Side-chain swaps in an antibody Fv against a DUF4440 protein

The site on this target, a DUF4440 domain-containing protein from Geodermatophilaceae, mixes nonpolar side chains with acidic and basic ones. A binder has to cover the greasy surface without stranding a charge away from water or pressing it against a like charge. All structures and binding outcomes here come from computation, and none from laboratory measurement.

Target sequence: MSAGHPQDTQIRALYARYLAGWNQRSGVSVSSVFADDGEMIDLDGTLRSGRLTIAADMRRIFAERSIPTFVGVVRSVRRLTENVAVLHAVAGMVPPGADALDPSLHTVHAITAVEDGGRWRIAVLQSTPARYGGRADALAALTAELEAAR

Starting Fv: VH: QVQLQQSGPRLVRPSQTLSLTCAISGDSIDKLLVPWSWIRQSPSRGLEWLGRTLYMWTIKNDYAVSVKSRITVNPDTSRNQFTLQLNSVTPEDTALYYCARGPHPGIGDSVGNLLYWGQGTLVTVSS VL: QSALTQPASVSGSPGQSITISCTGTSSDIGGYDEVNWYQQHPDKAPKVLLYEVSKRPSGVSSRFSGSKSGNTASLTISGLQAEDQADYHCSSLADINTVVFGGGTKLTVL

Predicted structure:
Amino acid sequence: MSAGHPQDTQIRALYARYLAGWNQRSGVSVSSVFADDGEMIDLDGTLRSGRLTIAADMRRIFAERSIPTFVGVVRSVRRLTENVAVLHAVAGMVPPGADALDPSLHTVHAITAVEDGGRWRIAVLQSTPARYGGRADALAALTAELEAAR
Amino acid sequence: QVQLQQSGPRLVRPSQTLSLTCAISGDSIDKLLVPWSWIRQSPSRGLEWLGRTLYMWTIKNDYAVSVKSRITVNPDTSRNQFTLQLNSVTPEDTALYYCARGPHPGIGDSVGNLLYWGQGTLVTVSS
Amino acid sequence: QSALTQPASVSGSPGQSITISCTGTSSDIGGYDEVNWYQQHPDKAPKVLLYEVSKRPSGVSSRFSGSKSGNTASLTISGLQAEDQADYHCSSLADINTVVFGGGTKLTVL
Repeated sequence: MSAGHPQDTQIRALYARYLAGWNQRSGVSVSSVFADDGEMIDLDGTLRSGRLTIAADMRRIFAERSIPTFVGVVRSVRRLTENVAVLHAVAGMVPPGADALDPSLHTVHAITAVEDGGRWRIAVLQSTPARYGGRADALAALTAELEAAR
Repeated sequence: QVQLQQSGPRLVRPSQTLSLTCAISGDSIDKLLVPWSWIRQSPSRGLEWLGRTLYMWTIKNDYAVSVKSRITVNPDTSRNQFTLQLNSVTPEDTALYYCARGPHPGIGDSVGNLLYWGQGTLVTVSS
Repeated sequence: QSALTQPASVSGSPGQSITISCTGTSSDIGGYDEVNWYQQHPDKAPKVLLYEVSKRPSGVSSRFSGSKSGNTASLTISGLQAEDQADYHCSSLADINTVVFGGGTKLTVL
């Protein structure tokens, strides 16, 4: 199995830095992985357009409440063009004060990354709830995978 | 087991503020992506969804157009409850008021959109 | 701001099938598959019968079924029983963040 091209490593690093920024409660770190006109679509469909808006909204979110800690597992990286790639990942969240993932909070991340001037940035990050209603075996398997990745 | 317990006065005078509380057990008011609603029922209008509060990193509230200018729904994380305030009430606000979990905001499969309802509070608005 | 239209009353005899309609617009029923049905007995809170047009929660009889065509959703109760006598309500999203109800239908079992 291929570890992928060097650009796959850079795109995986973008996602890792996104999660790290979130886990450090740093709006600057979260926003820094986005392109200037980059966009974030949140779990409820809220659209944040532009890196500056993302930074401001993340700062507000991190200031208001204790936020869960993310863990993520990259599923795939696909090169669409020399300068455009898509990353898919699954993620879980550990609520504040908890020592385990909350399976109801599992998430799918889709990231479109673009290269400009020799640097990869996130053009769009979309979060989608990973609904497993009625599929308890699949939910348990995903939970175990994410727990192992912590 | 999710349970919703309502409290508040049963008689409110016209022009005053109607205020009801819904206490939650078996679930959390600040659970991500879970909406908490107020619904009322009257003979003339049937069931009427009034509004809801939703936690999505911040508090997101949505209200029915018919009451939007007069309504506030407030979550209280420390007491695990949420309140309804309806200002400037008239006799047409006389109704049986329910709190409920749901309905979902429509961002996916609504399997978890099973409503849990409070016991109901009949509020009479009269002088 | 749309209200959903239900018949004020319907009636049927034990063993028959009846259908209750719920008509809205392209902005609500026509635009979303988020139609719910509720059964309400006197002095009780409403109980969810169907969600997402046709899905039944655990514990709800298969005699209750739902469908949608265009701007009209339908609840069908087959094998009508005396305990089905109740009020029936429909609801739909009116936009991604708001909900509207129908006026309710009183079902009488003769």

Residues are numbered sequentially along each chain, not by an antibody scheme. Binder residues carry their chain name, VH or VL, and residues without one belong to the target. Each step makes one swap in the reference, meaning the best design so far, and compares the two.

Step 1 sets VH H104V against the reference, and predicted binding is a tie. Neither histidine nor valine at this CDR-H3 position keeps a steady contact with the target, so the swap presumably has little to disturb. The histidine stays.

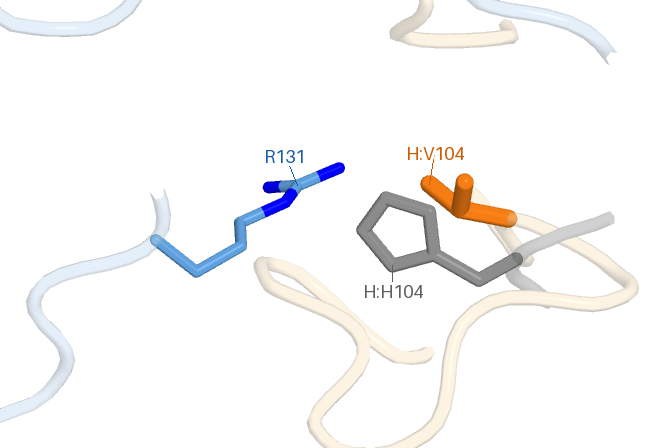
VH H104V near target Arg131, with the old side chain in gray, the new one in orange and the target in blue. In every panel, a dashed line is a polar contact in that particular model; the text follows the consensus of the predictions, so the two can differ.

In step 2, the VH W57M variant is predicted to perform worse than the reference. VH Trp57, in CDR-H2, lies against Trp22, Ile61, Pro68 and Met93 and hydrogen-bonds to Asp42. With methionine, the Fv cannot be placed reliably on the target. Methionine is nonpolar too, but it lacks the broad ring and the NH donor of an indole, which probably accounts for the loss.

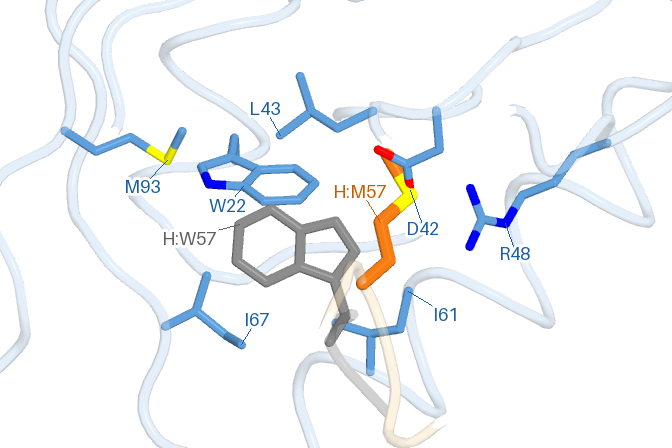
VH W57M laid onto the earlier design's pose, with target residues including Trp22, Asp42, Ile61 and Met93.

For step 3, VH I107E, the model gives improved binding. VH Ile107, in CDR-H3, rests against Asp44, whereas the glutamate only grazes Ser104. Nearby, VH His104 now settles against Ser104. Since the glutamate touches so little, the gain may come from taking a nonpolar group away from a carboxylate, or from reseating the loop. This variant becomes the reference.

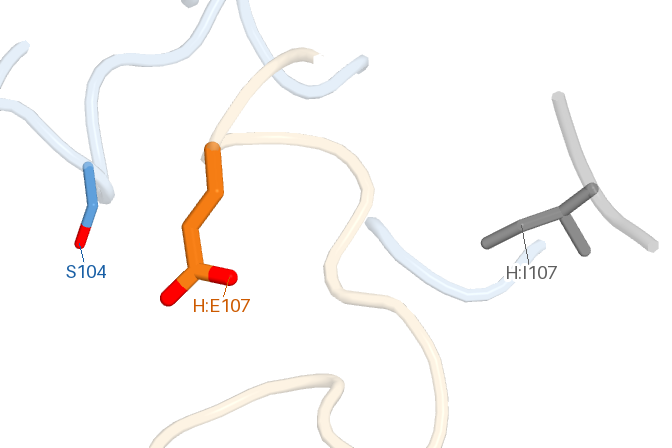
VH I107E near target Ser104, with the old binder laid onto the new pose.

Step 4 compares VH W57S with the reference, and the predicted advantage goes to the reference by a wide margin. VH Trp57 has its earlier partners here and also reaches Ile67. The serine variant has no dependable binding pose. Serine can form hydrogen bonds, but it is probably much too small to fill the space among these nonpolar residues.

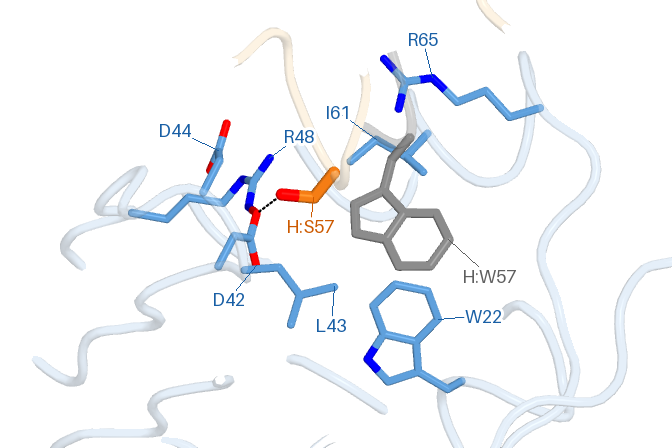
VH W57S, with target residues including Trp22, Asp42, Leu43 and Ile61.

In step 5, the VH L33E variant is expected to perform far worse than the reference. VH Leu33, in CDR-H1, contacts Leu43 and Asp44, and with glutamate the arrangement of the complex becomes uncertain. A likely reason is that a carboxylate suits neither neighbour, being a poor partner for Leu43 and repelled by Asp44. The leucine is kept.

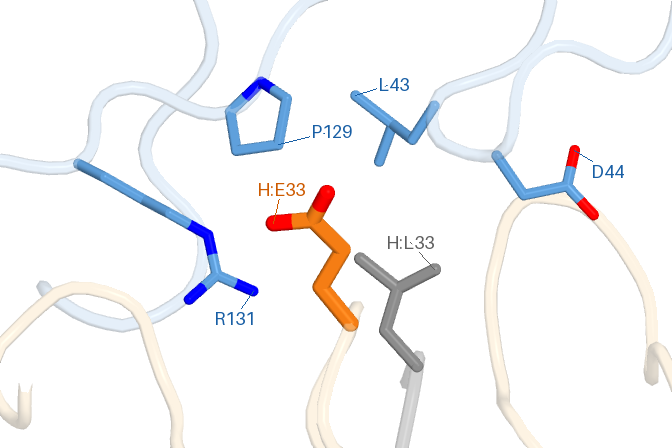
VH L33E, with target Leu43, Asp44, Pro129 and Arg131.

The prediction for step 6, VH K60H, is severely impaired binding. VH Lys60, in CDR-H2, forms a salt bridge with Asp44 and a hydrogen bond to Thr46. No trustworthy pose emerges for the variant. Histidine is shorter and mostly uncharged at neutral pH, so it presumably cannot stand in for the lysine's ammonium group.

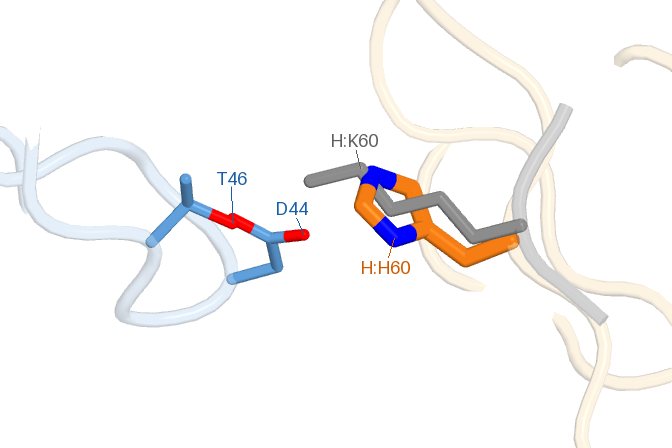
VH K60H laid onto the earlier design's pose, with target Asp44 and Thr46.

Step 7 sets VH M56V against the reference, with a large predicted advantage to the variant. VH Met56, in CDR-H2, spreads across Asp42, Leu43 and Asp44, while valine touches only Asp44. The surroundings adjust: VH Trp57 reaches Leu43, VH Asp30 forms a salt bridge with Arg65, and VH Tyr55 leans on the same arginine, although VH Leu33 loses Asp44. The compact valine seems to let neighbouring residues seat better, which shows why a swap must be judged across the whole interface. It is carried forward with VH I107E.

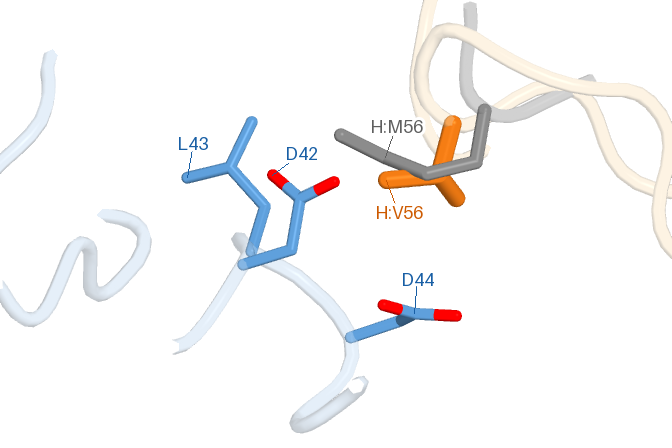
VH M56V, with target Asp42, Leu43 and Asp44.

In step 8, the VH G108P variant is modelled as performing on par with the reference. VH Gly108, in CDR-H3, just brushes Gly133, and proline brushes Gly133 and Gly134. The loop apparently tolerates a rigid residue here but gains nothing from such light contact, and the reference stands.

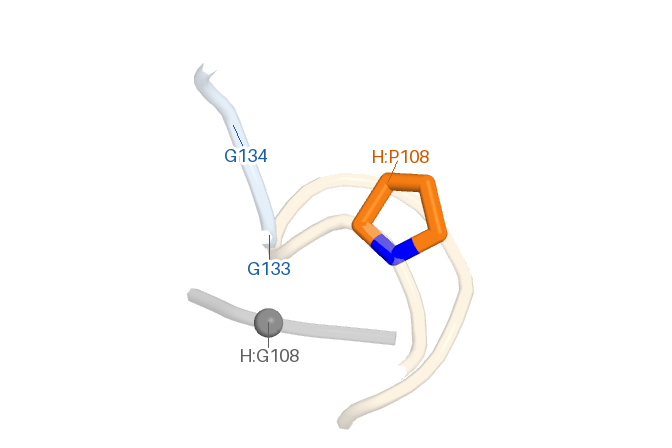
VH G108P, with target Gly133 and Gly134.

For step 9, VH G108H, computed binding is essentially unaltered. Where glycine only skims Gly133, histidine lies against Tyr132 and Gly133 and hydrogen-bonds to the Tyr132 backbone. Added contacts need not add affinity, and these may merely repay the cost of displacing water and fixing a side chain in place. The glycine remains.

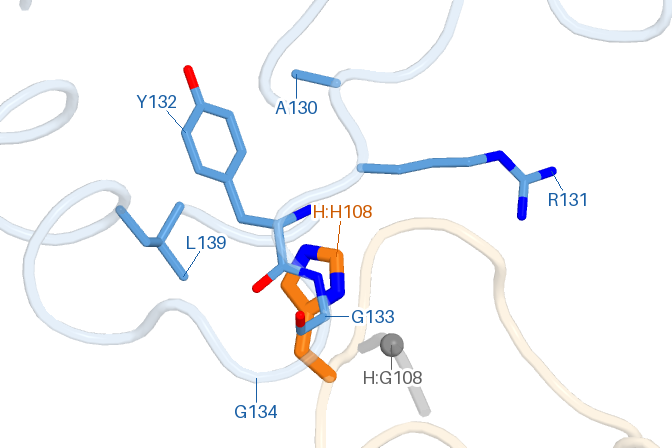
VH G108H, with target residues including Arg131, Tyr132, Gly133 and Gly134.

Step 10 tries VH W57M against the present reference, and predicted binding strongly favors the reference. VH Trp57 is now surrounded by Trp22, Leu43, Ile61, Ile67, Pro68, Phe70 and Met93, and still bonds to Asp42. Methionine again yields no reliable pose. The penalty is larger than in step 2, perhaps because a better-seated tryptophan leaves more to lose.

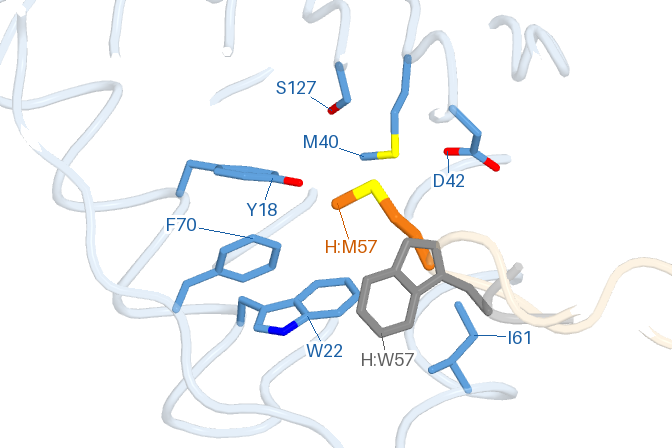
VH W57M, with target residues including Trp22, Asp42, Ile61 and Phe70.

In step 11, the VH D109G variant is predicted to perform far worse than the reference. VH Asp109, in CDR-H3, has no lasting contact with the target. The glycine lightly touches Arg131, and VH Ile59 gains contact with Arg65. These contacts do not explain the loss. Glycine may loosen the loop, but that is conjecture.

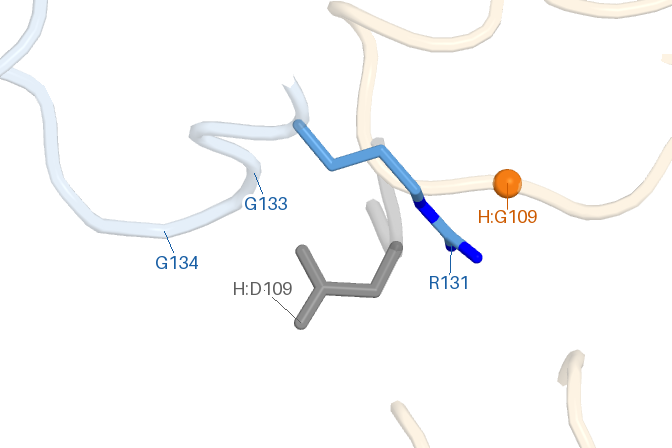
VH D109G, with target Arg131, Gly133 and Gly134.

For step 12, VH Y55I, the model gives greatly impaired binding. Both tyrosine and isoleucine at this CDR-H2 position contact Arg65. The difference appears in CDR-H1, where VH Lys31 loses its salt bridge with Asp102. The tyrosine may therefore help to position the adjacent loop in a way that a smaller, branched side chain cannot.

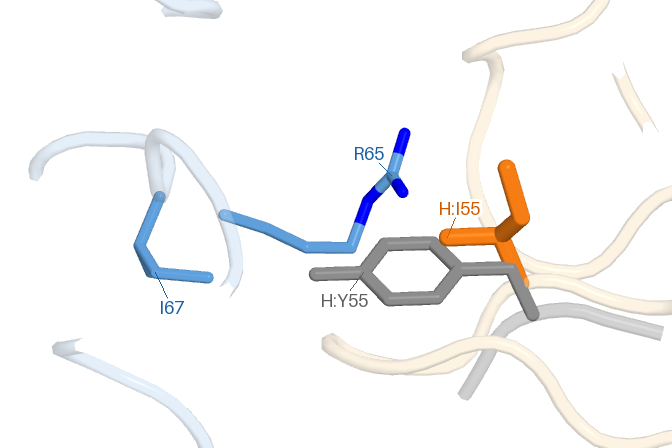
VH Y55I, with target Arg65 and Ile67.

Step 13 compares VH K31Y with the reference, and the reference has a large computed advantage. VH Lys31 pairs with Asp102 and hydrogen-bonds to Ser104. Tyrosine instead makes a hydrogen bond to Asp102 and lies against Leu105, while VH Asp30 gains packing and hydrogen bonds with Ser66. However, VH Leu33 and VH Pro105 leave Pro129, and VH His104 leaves Ser104. The new contacts apparently cannot make up for the lost charge pair and packing.

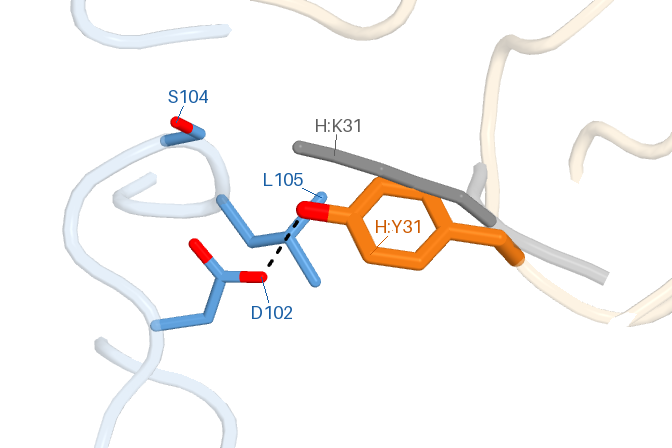
VH K31Y, with target Asp102, Ser104 and Leu105.

In step 14, the VH K31W variant is expected to perform far worse than the reference. The swap removes the lysine that engages Asp102 and Ser104, and no convincing complex results. Tyrosine and tryptophan are both bulky and neutral, so together they suggest that this position calls for a slender, positively charged side chain.

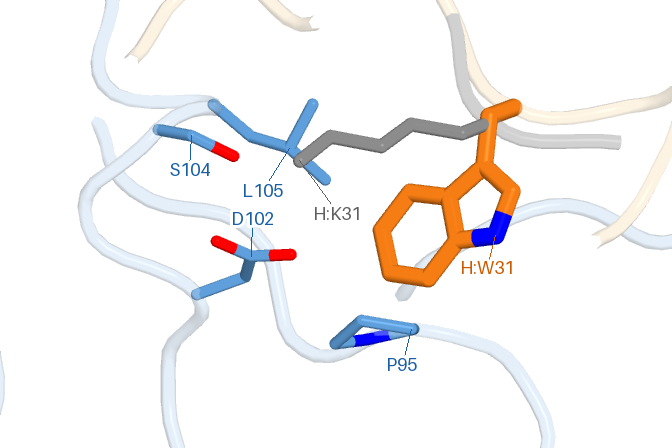
VH K31W, with target Pro95, Asp102, Ser104 and Leu105.

The prediction for step 15, VH W57I, is sharply impaired binding. The tryptophan fills its nonpolar pocket and bonds to Asp42, whereas the isoleucine variant cannot be positioned with confidence. Taken with methionine and serine, this suggests that neither greasiness nor hydrogen bonding suffices alone. The indole offers both on a large, flat frame.

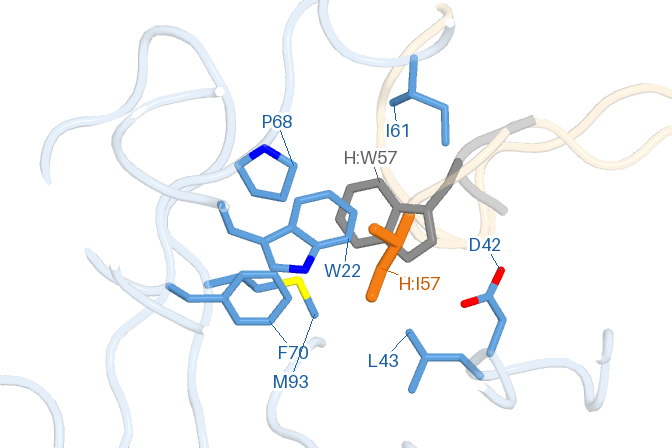
VH W57I, with target residues including Trp22, Asp42, Pro68, Phe70 and Met93.

Step 16 sets VH I59T against the reference, and the predicted advantage goes to the variant. VH Ile59, in CDR-H2, scarcely reaches Arg65. Threonine hydrogen-bonds to Glu64 and Arg65, and its backbone also bonds to Glu64. The backbone of VH Ile29 gains a hydrogen bond to Arg65 as well. Threonine keeps isoleucine's branching while adding a hydroxyl, which probably suits these charged neighbours better. The swap is kept.

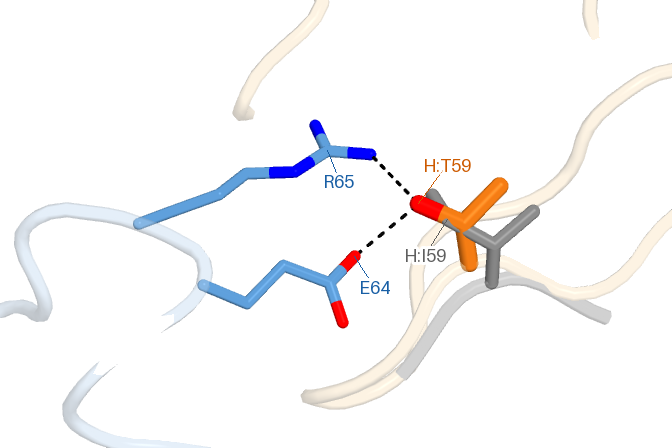
VH I59T, with target Glu64 and Arg65.

The best design overall combines VH I107E, M56V and I59T with an unchanged VL, and it is predicted to bind far better than the start.

Final Fv: VH: QVQLQQSGPRLVRPSQTLSLTCAISGDSIDKLLVPWSWIRQSPSRGLEWLGRTLYVWTTKNDYAVSVKSRITVNPDTSRNQFTLQLNSVTPEDTALYYCARGPHPGEGDSVGNLLYWGQGTLVTVSS VL: QSALTQPASVSGSPGQSITISCTGTSSDIGGYDEVNWYQQHPDKAPKVLLYEVSKRPSGVSSRFSGSKSGNTASLTISGLQAEDQADYHCSSLADINTVVFGGGTKLTVL

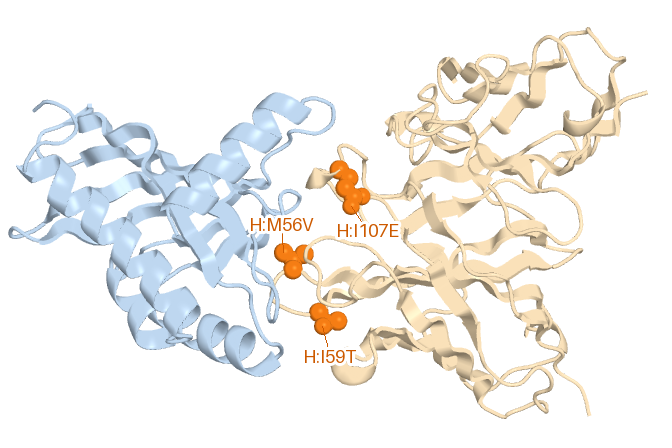
The whole final complex, with the target in pale blue, the binder in pale orange and the side chains that differ from the start as orange spheres.

Against this target, the predictions favor an interface carried mainly by CDR-H1 and CDR-H2. At its centre, VH Trp57 fills a nonpolar pocket and bonds to Asp42, while VH Leu32 covers Met93 and VH Leu33 covers Leu43 and Pro129. Matched charges surround this core: VH Lys31 with Asp102, VH Lys60 with Asp44, and VH Asp30 with Arg65. The predictions also prefer a compact valine at VH 56, a hydrogen-bonding threonine at VH 59 and glutamate over isoleucine at VH 107, whereas VH 108 accepts quite different residues.

They disfavor shrinking the tryptophan, replacing either lysine with an aromatic residue, and placing an acid at VH 33. They also favor keeping VH Tyr55 and VH Asp109, whose modelled importance is greater than their direct contacts suggest.